The target is Antitoxin.

Target sequence: METYDIYFKEGTDFANKGFSLKDKAKAIRMAEDMLAERKGYVKDFVGGTISVMCKETKEEVWSKLIEEV

Starting nanobody (VHH) binder, numbered sequentially rather than by an antibody scheme: QVQLVESGGGLVQAGGSLRLSCAASRRDDSITRFAWFRQAPGKEREFVAKIRWYAGITTYGDSVKGRFTISRDNAEYLVYLQMDSLKPEDTAVYYCAAATYSSRTYGPEAFRYWGQGTQVTVSS

A model of the two together, with the target as the first chain:
Amino acid sequence: METYDIYFKEGTDFANKGFSLKDKAKAIRMAEDMLAERKGYVKDFVGGTISVMCKETKEEVWSKLIEEV
Amino acid sequence: QVQLVESGGGLVQAGGSLRLSCAASRRDDSITRFAWFRQAPGKEREFVAKIRWYAGITTYGDSVKGRFTISRDNAEYLVYLQMDSLKPEDTAVYYCAAATYSSRTYGPEAFRYWGQGTQVTVSS
């Protein structure tokens, strides 16, 4: 069973939300919403990336650069 | 404009402890990092510690790792520097600083707001 979490990375620093979401499309939509709102962890990681990863396989299924606005 | 004010400095014997506090005049949601720097007479300003405000990730200068701890209180909008096992070479003016964006540097040039500093003197 594959589950998904949302990760933030900039340089050697990274953090994750700690989700175990079964629905890949929902996980991606949540990450897109976070990026659009530009709150919390997104603000800390401007210049880095937000991504959705499968926790079991370590596959990155979605990623975006967190650009300065 | 945000003003930063440090407190908690003073005279302490080697091996002792001090806790510095940094208060901001108002909450500014664009601030993403707080840091402590220090400057001893005749020396360049030195990075001490940094915290990413939202994620809580901390980074330390090599000379203070294991002895100093940066932390924050989100409810009171305060940043602390706990200094343990103090040495005479820790004697300096300590500055609180804040940055809105800094993905590429940790140097003083990355920080937009600065406090006036608080003196820490460690006697042998």
């Amino acid at each position: 069973m594959e589950t998904y979490d949302i990760y933030f990375k900039e340089g050697t620093d990274f953090a994750n939300k700690g989700f175990s979401l079964k629905d890949k499309a929902k996980a991606i939509r949540m990450a897109e919403d976070m990026l659009a709102e530009r709150k919390g962890y997104v603000k800390d990681f401007v210049g880095g990336t937000i991504s959705v990863m499968c926790k079991e396989t370590k596959e990155e299924v979605w990623s975006k650069l967190i650009e300065e606005v | 404009q945000v003003q930063l004010v440090e407190s908690g400095g003073g005279l302490v014997q080697a091996g002792g402890s001090l806790r510095l506090s940094c208060a901001a005049s108002r909450r500014d949601d664009s601030i993403t990092r707080f840091a402590w720097f220090r400057q001893a007479p005749g020396k360049e300003r030195e990075f001490v510690a940094k915290i990413r405000w939202y994620a809580g990730i901390t980074t330390y200068g090599d000379s203070v790792k294991g002895r100093f701890t940066i932390s924050r209180d989100n409810a009171e909008y305060l940043v602390y520097l706990q200094m343990d096992s103090l040495k005479p070479e820790d004697t300096a003016v300590y500055y609180c600083a804040a940055a809105t964006y800094s993905s590429r540097t940790y140097g003083p040039e990355a920080f937009r707001y600065w406090g006036q500093g608080t003196q820490v003197t460690v006697s042998s």

All structures here are computed, and every statement about binding rests on a prediction of the interface rather than a measurement.

## Mutant 1: R52L

The binder mutation R52L, in CDR2, raises predicted affinity. R52 forms salt bridges with target E10 and D13, packs on D13 and hydrogen-bonds to the D44 backbone. Leucine gives up the polar contacts and lies against target D13, D44 and F45, while binder R33 takes over the salt bridge to D13. Binder T32 gains packing on target D44, and I57 leaves D13 and F45. The gain may come from placing a nonpolar side chain beside F45 while a neighbor supplies the charge. This mutant becomes the parent sequence.

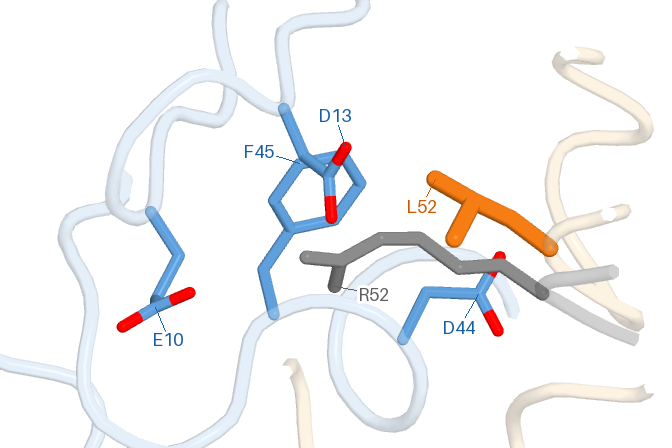
R52L with target E10, D13, D44 and F45, showing the old side chain in gray, the new one in orange and target residues in blue. Throughout, dashed lines are the polar contacts of just the one model drawn; the text follows the consensus of the predictions, so the two can differ.

## Mutant 2: Y54G

Y54G, also in CDR2, is predicted to weaken binding greatly. In the parent sequence, Y54 rests on target G40, K43 and D44, at and just before a helical segment, and makes a backbone hydrogen bond with D44. The mutant has no reliable bound pose. Glycine removes the side chain and loosens the backbone, either of which could undermine this patch.

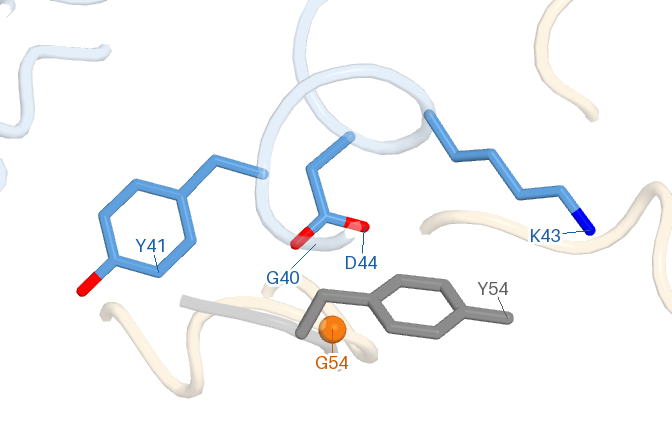
Y54G with target G40, Y41, K43 and D44.

## Mutant 3: K50H, Y54I

With K50H and Y54I in CDR2, predicted affinity is much lower, and the binder cannot be placed with confidence. Binder K50 forms a salt bridge with target D13 that a shorter, mostly neutral histidine is unlikely to keep. Branched isoleucine is also a different shape from the flat tyrosine ring. Either mutation could account for the loss.

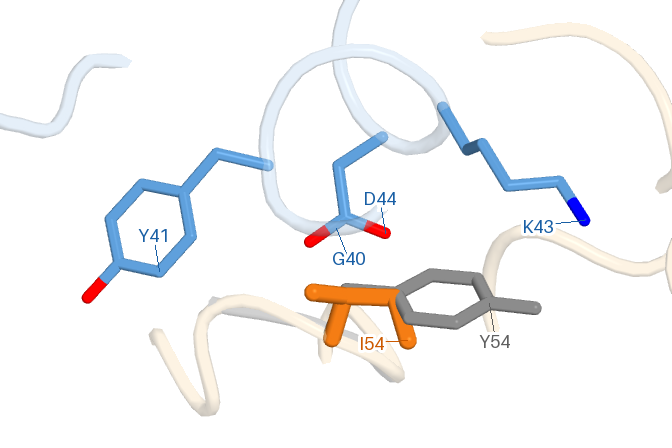
Y54I, laid onto the parent sequence's pose, with target G40, Y41, K43 and D44.

## Mutant 4: Y54N, T105S

Pairing Y54N with the CDR3 mutation T105S lowers predicted affinity and leaves the pose uncertain. Binder T105 has no stable contact with the target. The smaller asparagine at 54, with less surface to lay on target G40, K43 and D44, is therefore the likelier cause, although it is not tested alone.

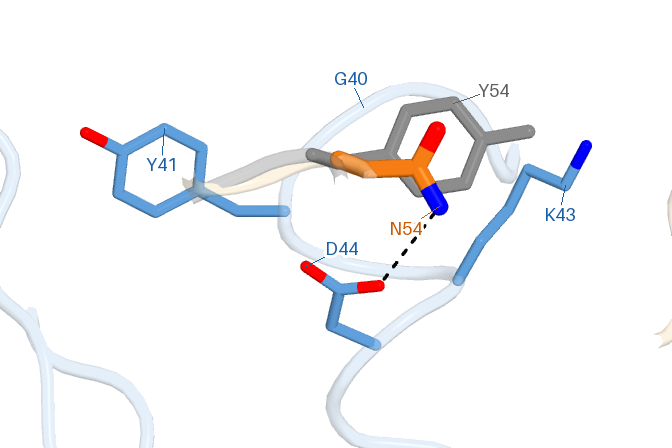
Y54N with target G40, Y41, K43 and D44.

## Mutant 5: L52F, Y54E, I57V

The CDR2 combination L52F, Y54E and I57V is predicted to weaken binding. It enlarges the side chain facing target D13, D44 and F45, puts a charge in place of the tyrosine, and trims the residue that touches target A15. No dependable pose emerges, so contacts cannot show which change matters.

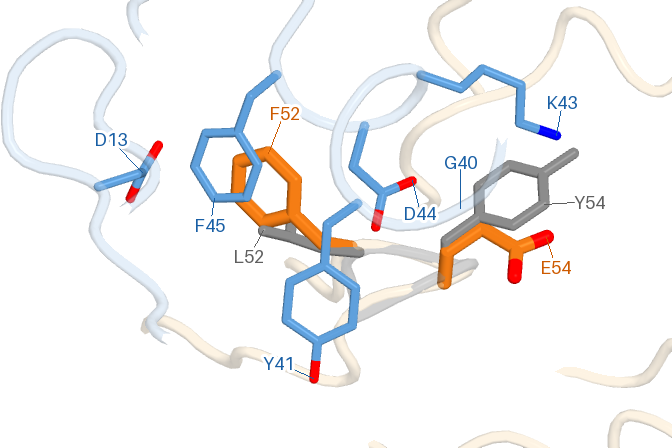
Y54E and L52F with target D13, G40, Y41, K43, D44 and F45.

## Mutant 6: R33N

Predicted affinity falls sharply with R33N in CDR1. Binder R33 pairs with target D13 and hydrogen-bonds to the D44 backbone, linking a strand of the target to its helix. Asparagine has neither the charge nor the reach, which probably explains why the mutant finds no well-defined pose.

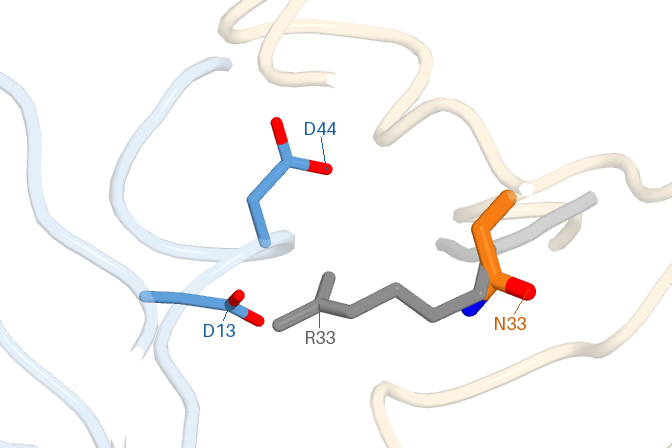
R33N with target D13 and D44.

## Mutant 7: L52R, Y54D, R104H

Together, L52R, Y54D and R104H give much lower predicted affinity. The original arginine returns at 52, a short acid replaces the tyrosine next to target D44, and CDR3 loses the arginine that pairs with target E10. Charge repulsion and the loss of that salt bridge are both plausible causes, but the modelled complex is too uncertain to separate them.

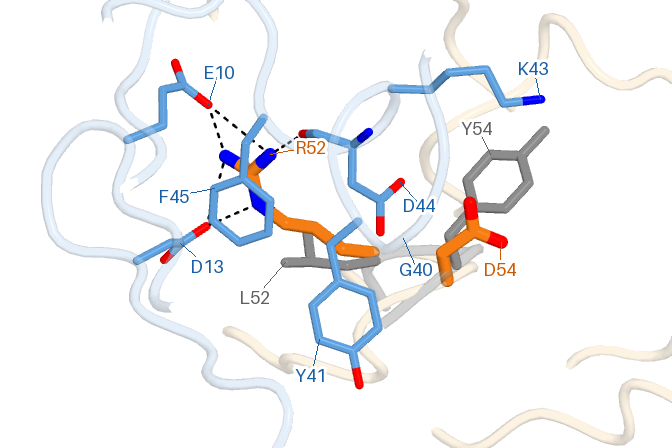
Y54D and L52R with target E10, D13, G40, Y41, K43, D44 and F45.

## Mutant 8: S103A

S103A, in CDR3, leaves predicted affinity essentially unchanged. Serine and alanine both only graze target E10 and D13, so the hydroxyl appears to contribute little. The mutation is not kept.

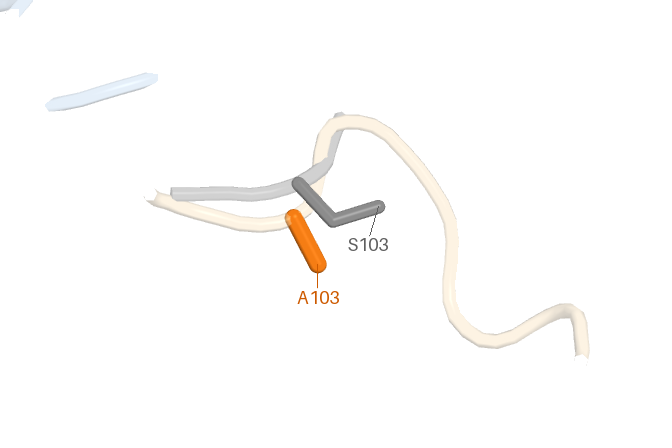
S103A, with no target residue near enough to be drawn.

## Mutant 9: L52R, Y54E

For L52R with Y54E, predicted affinity is about level with the parent sequence. Binder E54 retains the tyrosine's packing and backbone hydrogen bond and adds a salt bridge to target K43. R52 regains its polar contacts with target E10, D13 and D44, and I57 returns to F45, but binder R33 loses its bonds to D13 and D44. The arginines seem to compete for one site. Glutamate is thus tolerated at 54 in this setting, possibly helped by K43. The parent sequence stays.

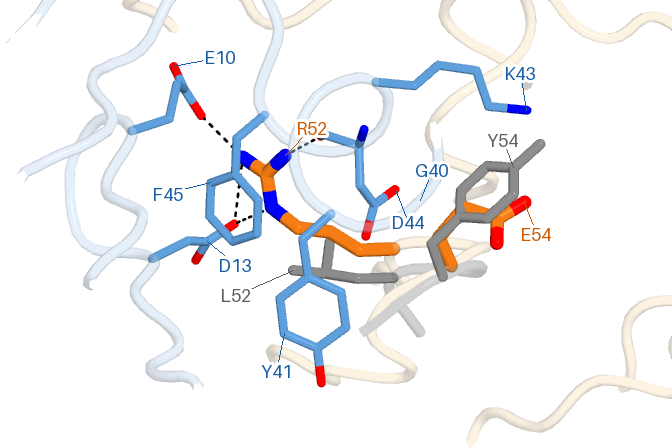
Y54E and L52R with target E10, D13, G40, Y41, K43, D44 and F45.

## Mutant 10: R33K, S102R

R33K combined with S102R in CDR3 is predicted to weaken binding. Binder K33 forms salt bridges with target E10 and D13 but misses the arginine's hydrogen bond to the D44 backbone. S102 hydrogen-bonds to E10 and D13 and packs on E10, whereas R102 makes no lasting contact. Adding positive charge near these acids does not appear to make up for the lost hydrogen bonds.

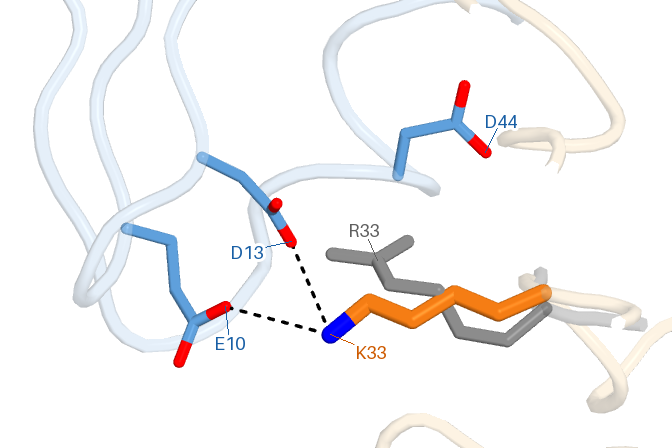
R33K with target E10, D13 and D44.

## Mutant 11: K50R, I57V

Predicted affinity is much higher with K50R and I57V. Binder R50 keeps the salt bridge to target D13, and V57 packs on D13 where isoleucine touched A15. Binder R33 releases D13, and T32 no longer packs on D44. Arginine's broad guanidinium group may hold the aspartate better, and valine may fit more closely beside it, but their shares are not separated. Both mutations enter the parent sequence.

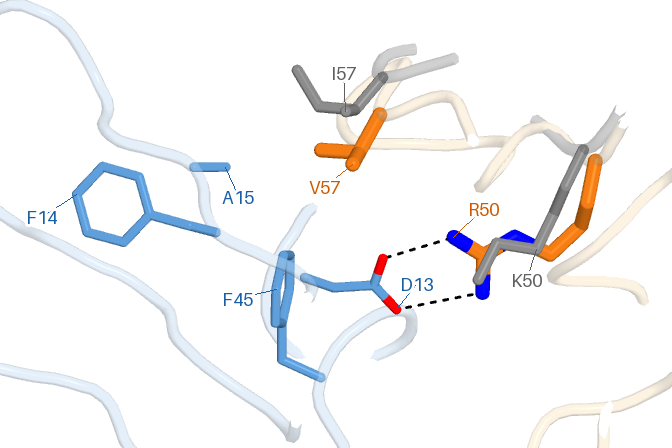
I57V and K50R with target D13, F14, A15 and F45.

## Mutant 12: Y54K, Y101F

Y54K with Y101F is predicted to weaken binding substantially, and no trustworthy pose results. In the current parent sequence, Y54 hydrogen-bonds to target K43 in addition to its earlier contacts, and a lysine here could repel K43. Y101, in CDR3, rests on target V46 and loses only its hydroxyl, so position 54 is the more likely source of the drop.

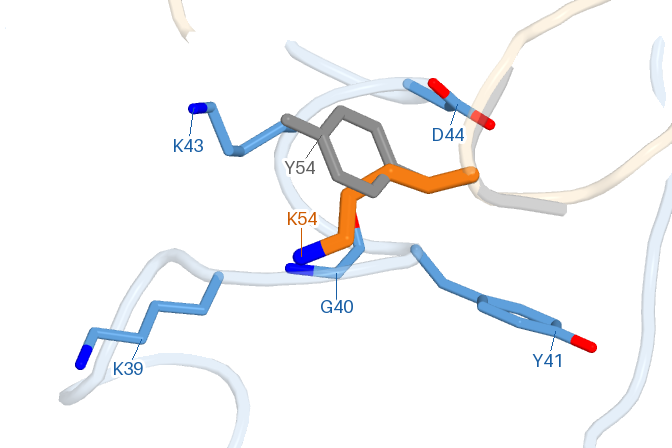
Y54K, laid onto the parent sequence's pose, with target K39, G40, Y41, K43 and D44.

## Mutant 13: L52M, Y106Q

Introducing L52M and Y106Q results in lower predicted affinity. Methionine covers target D13, D44 and F45 as leucine does, and binder R33 gains a salt bridge to target E10. In CDR3, Y106 brushes target T12 and D13, while glutamine makes no steady contact. These small shifts do not clearly explain the decline.

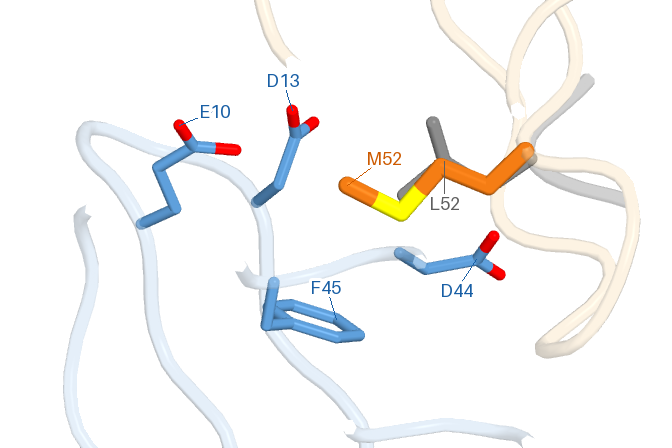
L52M with target E10, D13, D44 and F45.

## Mutant 14: R50V

R50V alone makes predicted affinity much lower. Valine cannot form the salt bridge with target D13 and has no stable target contact. Binder R33 and Y106 bond to D13 instead, while D29 and Y54 lose their hydrogen bonds to target K43 and T32 loses its packing there. This suggests that R50 helps seat the whole binder and that its neighbors cannot substitute for it.

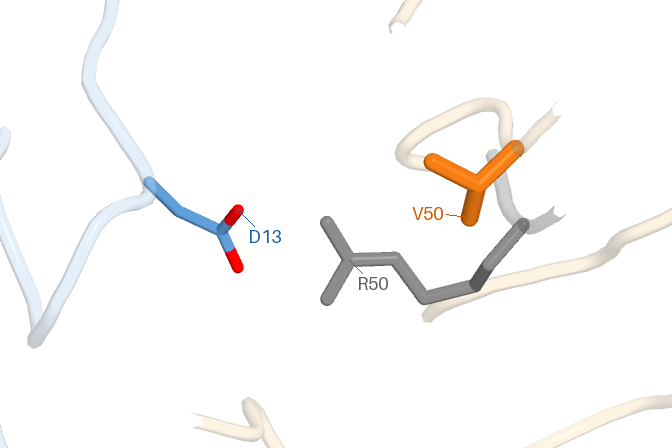
R50V with target D13.

## Mutant 15: Y54R, Y101R

A large drop in predicted affinity follows Y54R and Y101R. Binder R54 keeps the packing and backbone hydrogen bond and gains a salt bridge to target D44, but it trades the hydrogen bond to K43 for a close approach of like charges. Binder T32 also leaves K43, and R101 fails to keep the tyrosine's contact with target V46. Repulsion and lost packing probably outweigh the new ion pair.

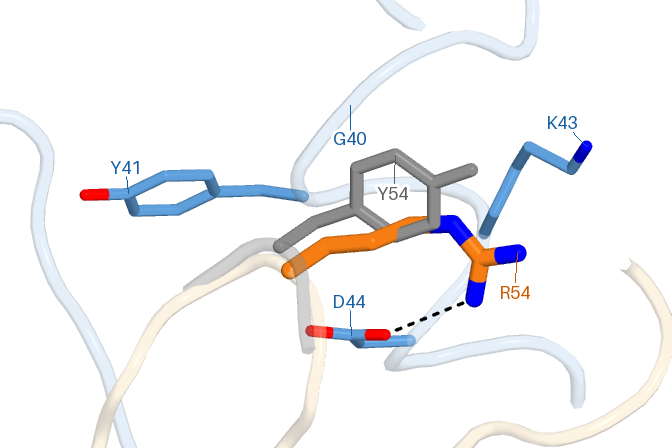
Y54R with target G40, Y41, K43 and D44.

## Mutant 16: Y54L

By itself, Y54L is predicted to weaken binding markedly. The mutant does not settle into a credible pose. Leucine is nonpolar and fairly large, but it lacks the flat ring and cannot hydrogen-bond to target K43 through its side chain. Hydrophobic bulk alone seems insufficient here.

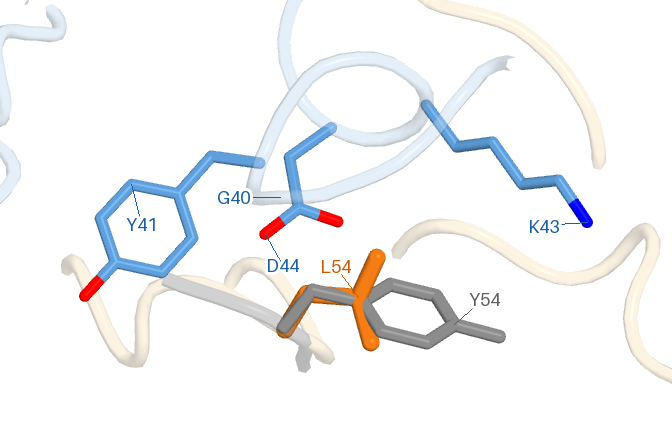
Y54L with target G40, Y41, K43 and D44.

## Mutant 17: R50K, Y54R, V57I

With R50K, Y54R and V57I, predicted affinity is far lower. Binder K50 still pairs with target D13, I57 moves back to A15, and R54 again pairs with D44 while sitting close to the like charge of K43. Binder D29 exchanges its backbone hydrogen bond to K43 for a salt bridge, T32 shifts from K43 to D44, and R33 gains a salt bridge to E10. Reversing the mutations of mutant 11 and crowding K43 with positive charge may both contribute.

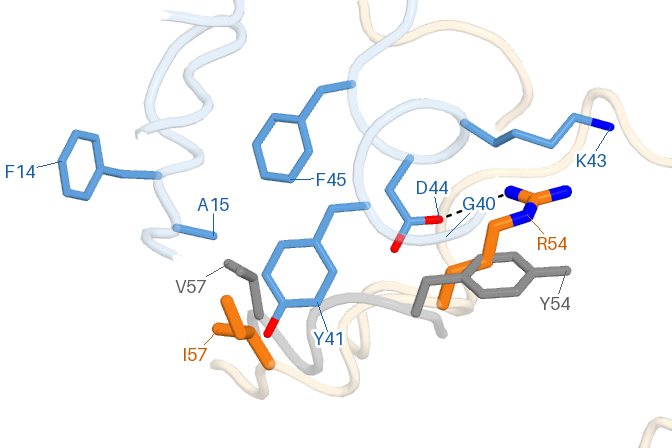
Y54R and V57I with target F14, A15, G40, Y41, K43, D44 and F45.

## Mutant 18: L52M, Y101K, Y106L

The combination L52M, Y101K and Y106L is predicted to strengthen binding. Binder M52 preserves the packing on target D13, D44 and F45. K101 leaves target V46 and only skims E68, and L106 has no steady contact. Binder S102 gains a hydrogen bond to the V46 backbone, and R33 a salt bridge to E10. Mutant 13 shares both L52M and that salt bridge, so the difference probably lies in CDR3, perhaps in how S102 is positioned. All three mutations are kept.

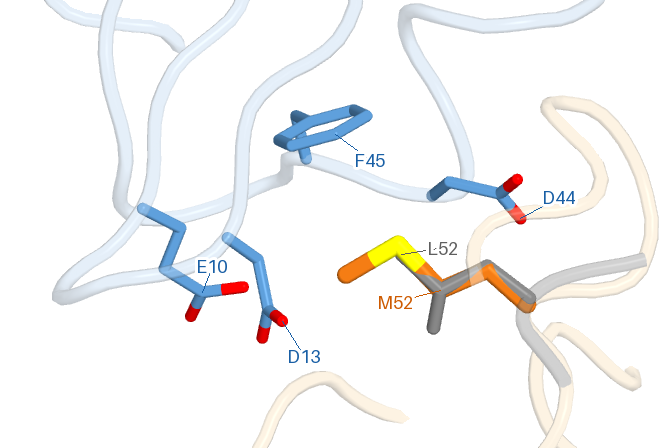
L52M with target E10, D13, D44 and F45.

## What the predictions favor

Mutant 18 is the best design overall, differing from the start by K50R, R52M, I57V, Y101K and Y106L. Its predicted affinity is much higher than the starting binder's, and its interface is modelled with moderate confidence.

Final sequence: QVQLVESGGGLVQAGGSLRLSCAASRRDDSITRFAWFRQAPGKEREFVARIMWYAGVTTYGDSVKGRFTISRDNAEYLVYLQMDSLKPEDTAVYYCAAATKSSRTLGPEAFRYWGQGTQVTVSS

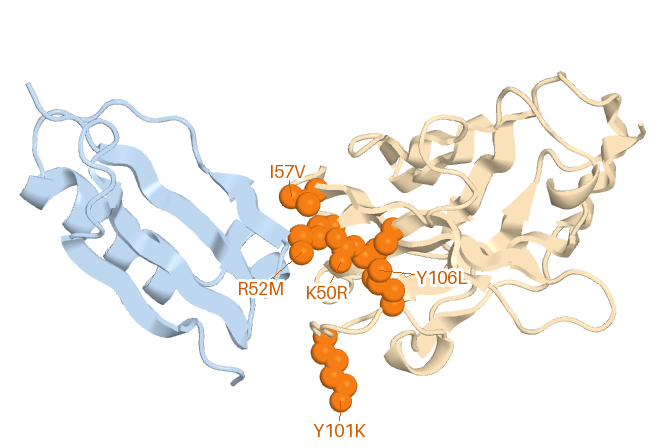
The whole final complex, with the target in pale blue, the binder in pale orange and side chains that differ from the start as orange spheres.

On the target's acidic strand residues, the predictions favor long, positive side chains: binder R50 for target D13, and binder R33 for E10 and the D44 backbone. Beside them, position 52 does well with leucine or methionine against target D13, D44 and F45. Valine is favored at 57, though its gain is seen only together with R50.

At the target's helix, tyrosine is the preferred residue at binder position 54, covering G40, K43 and D44 and hydrogen-bonding to K43. Glutamate is the only replacement that holds level, and only alongside R52. Binder D29 and T32 against target K43, and A55 against Y41 and D44, complete this patch but are not varied. In CDR3, S102 bonds to the backbone of target D44 and V46, while the tyrosines at 101 and 106 can be replaced in some combinations.

The predictions argue against short, uncharged residues at binder positions 33 and 50, and against glycine or aliphatic residues at 54. Every mutant with a positive charge at 54, next to target K43, also has much lower predicted affinity, although each carries other mutations too.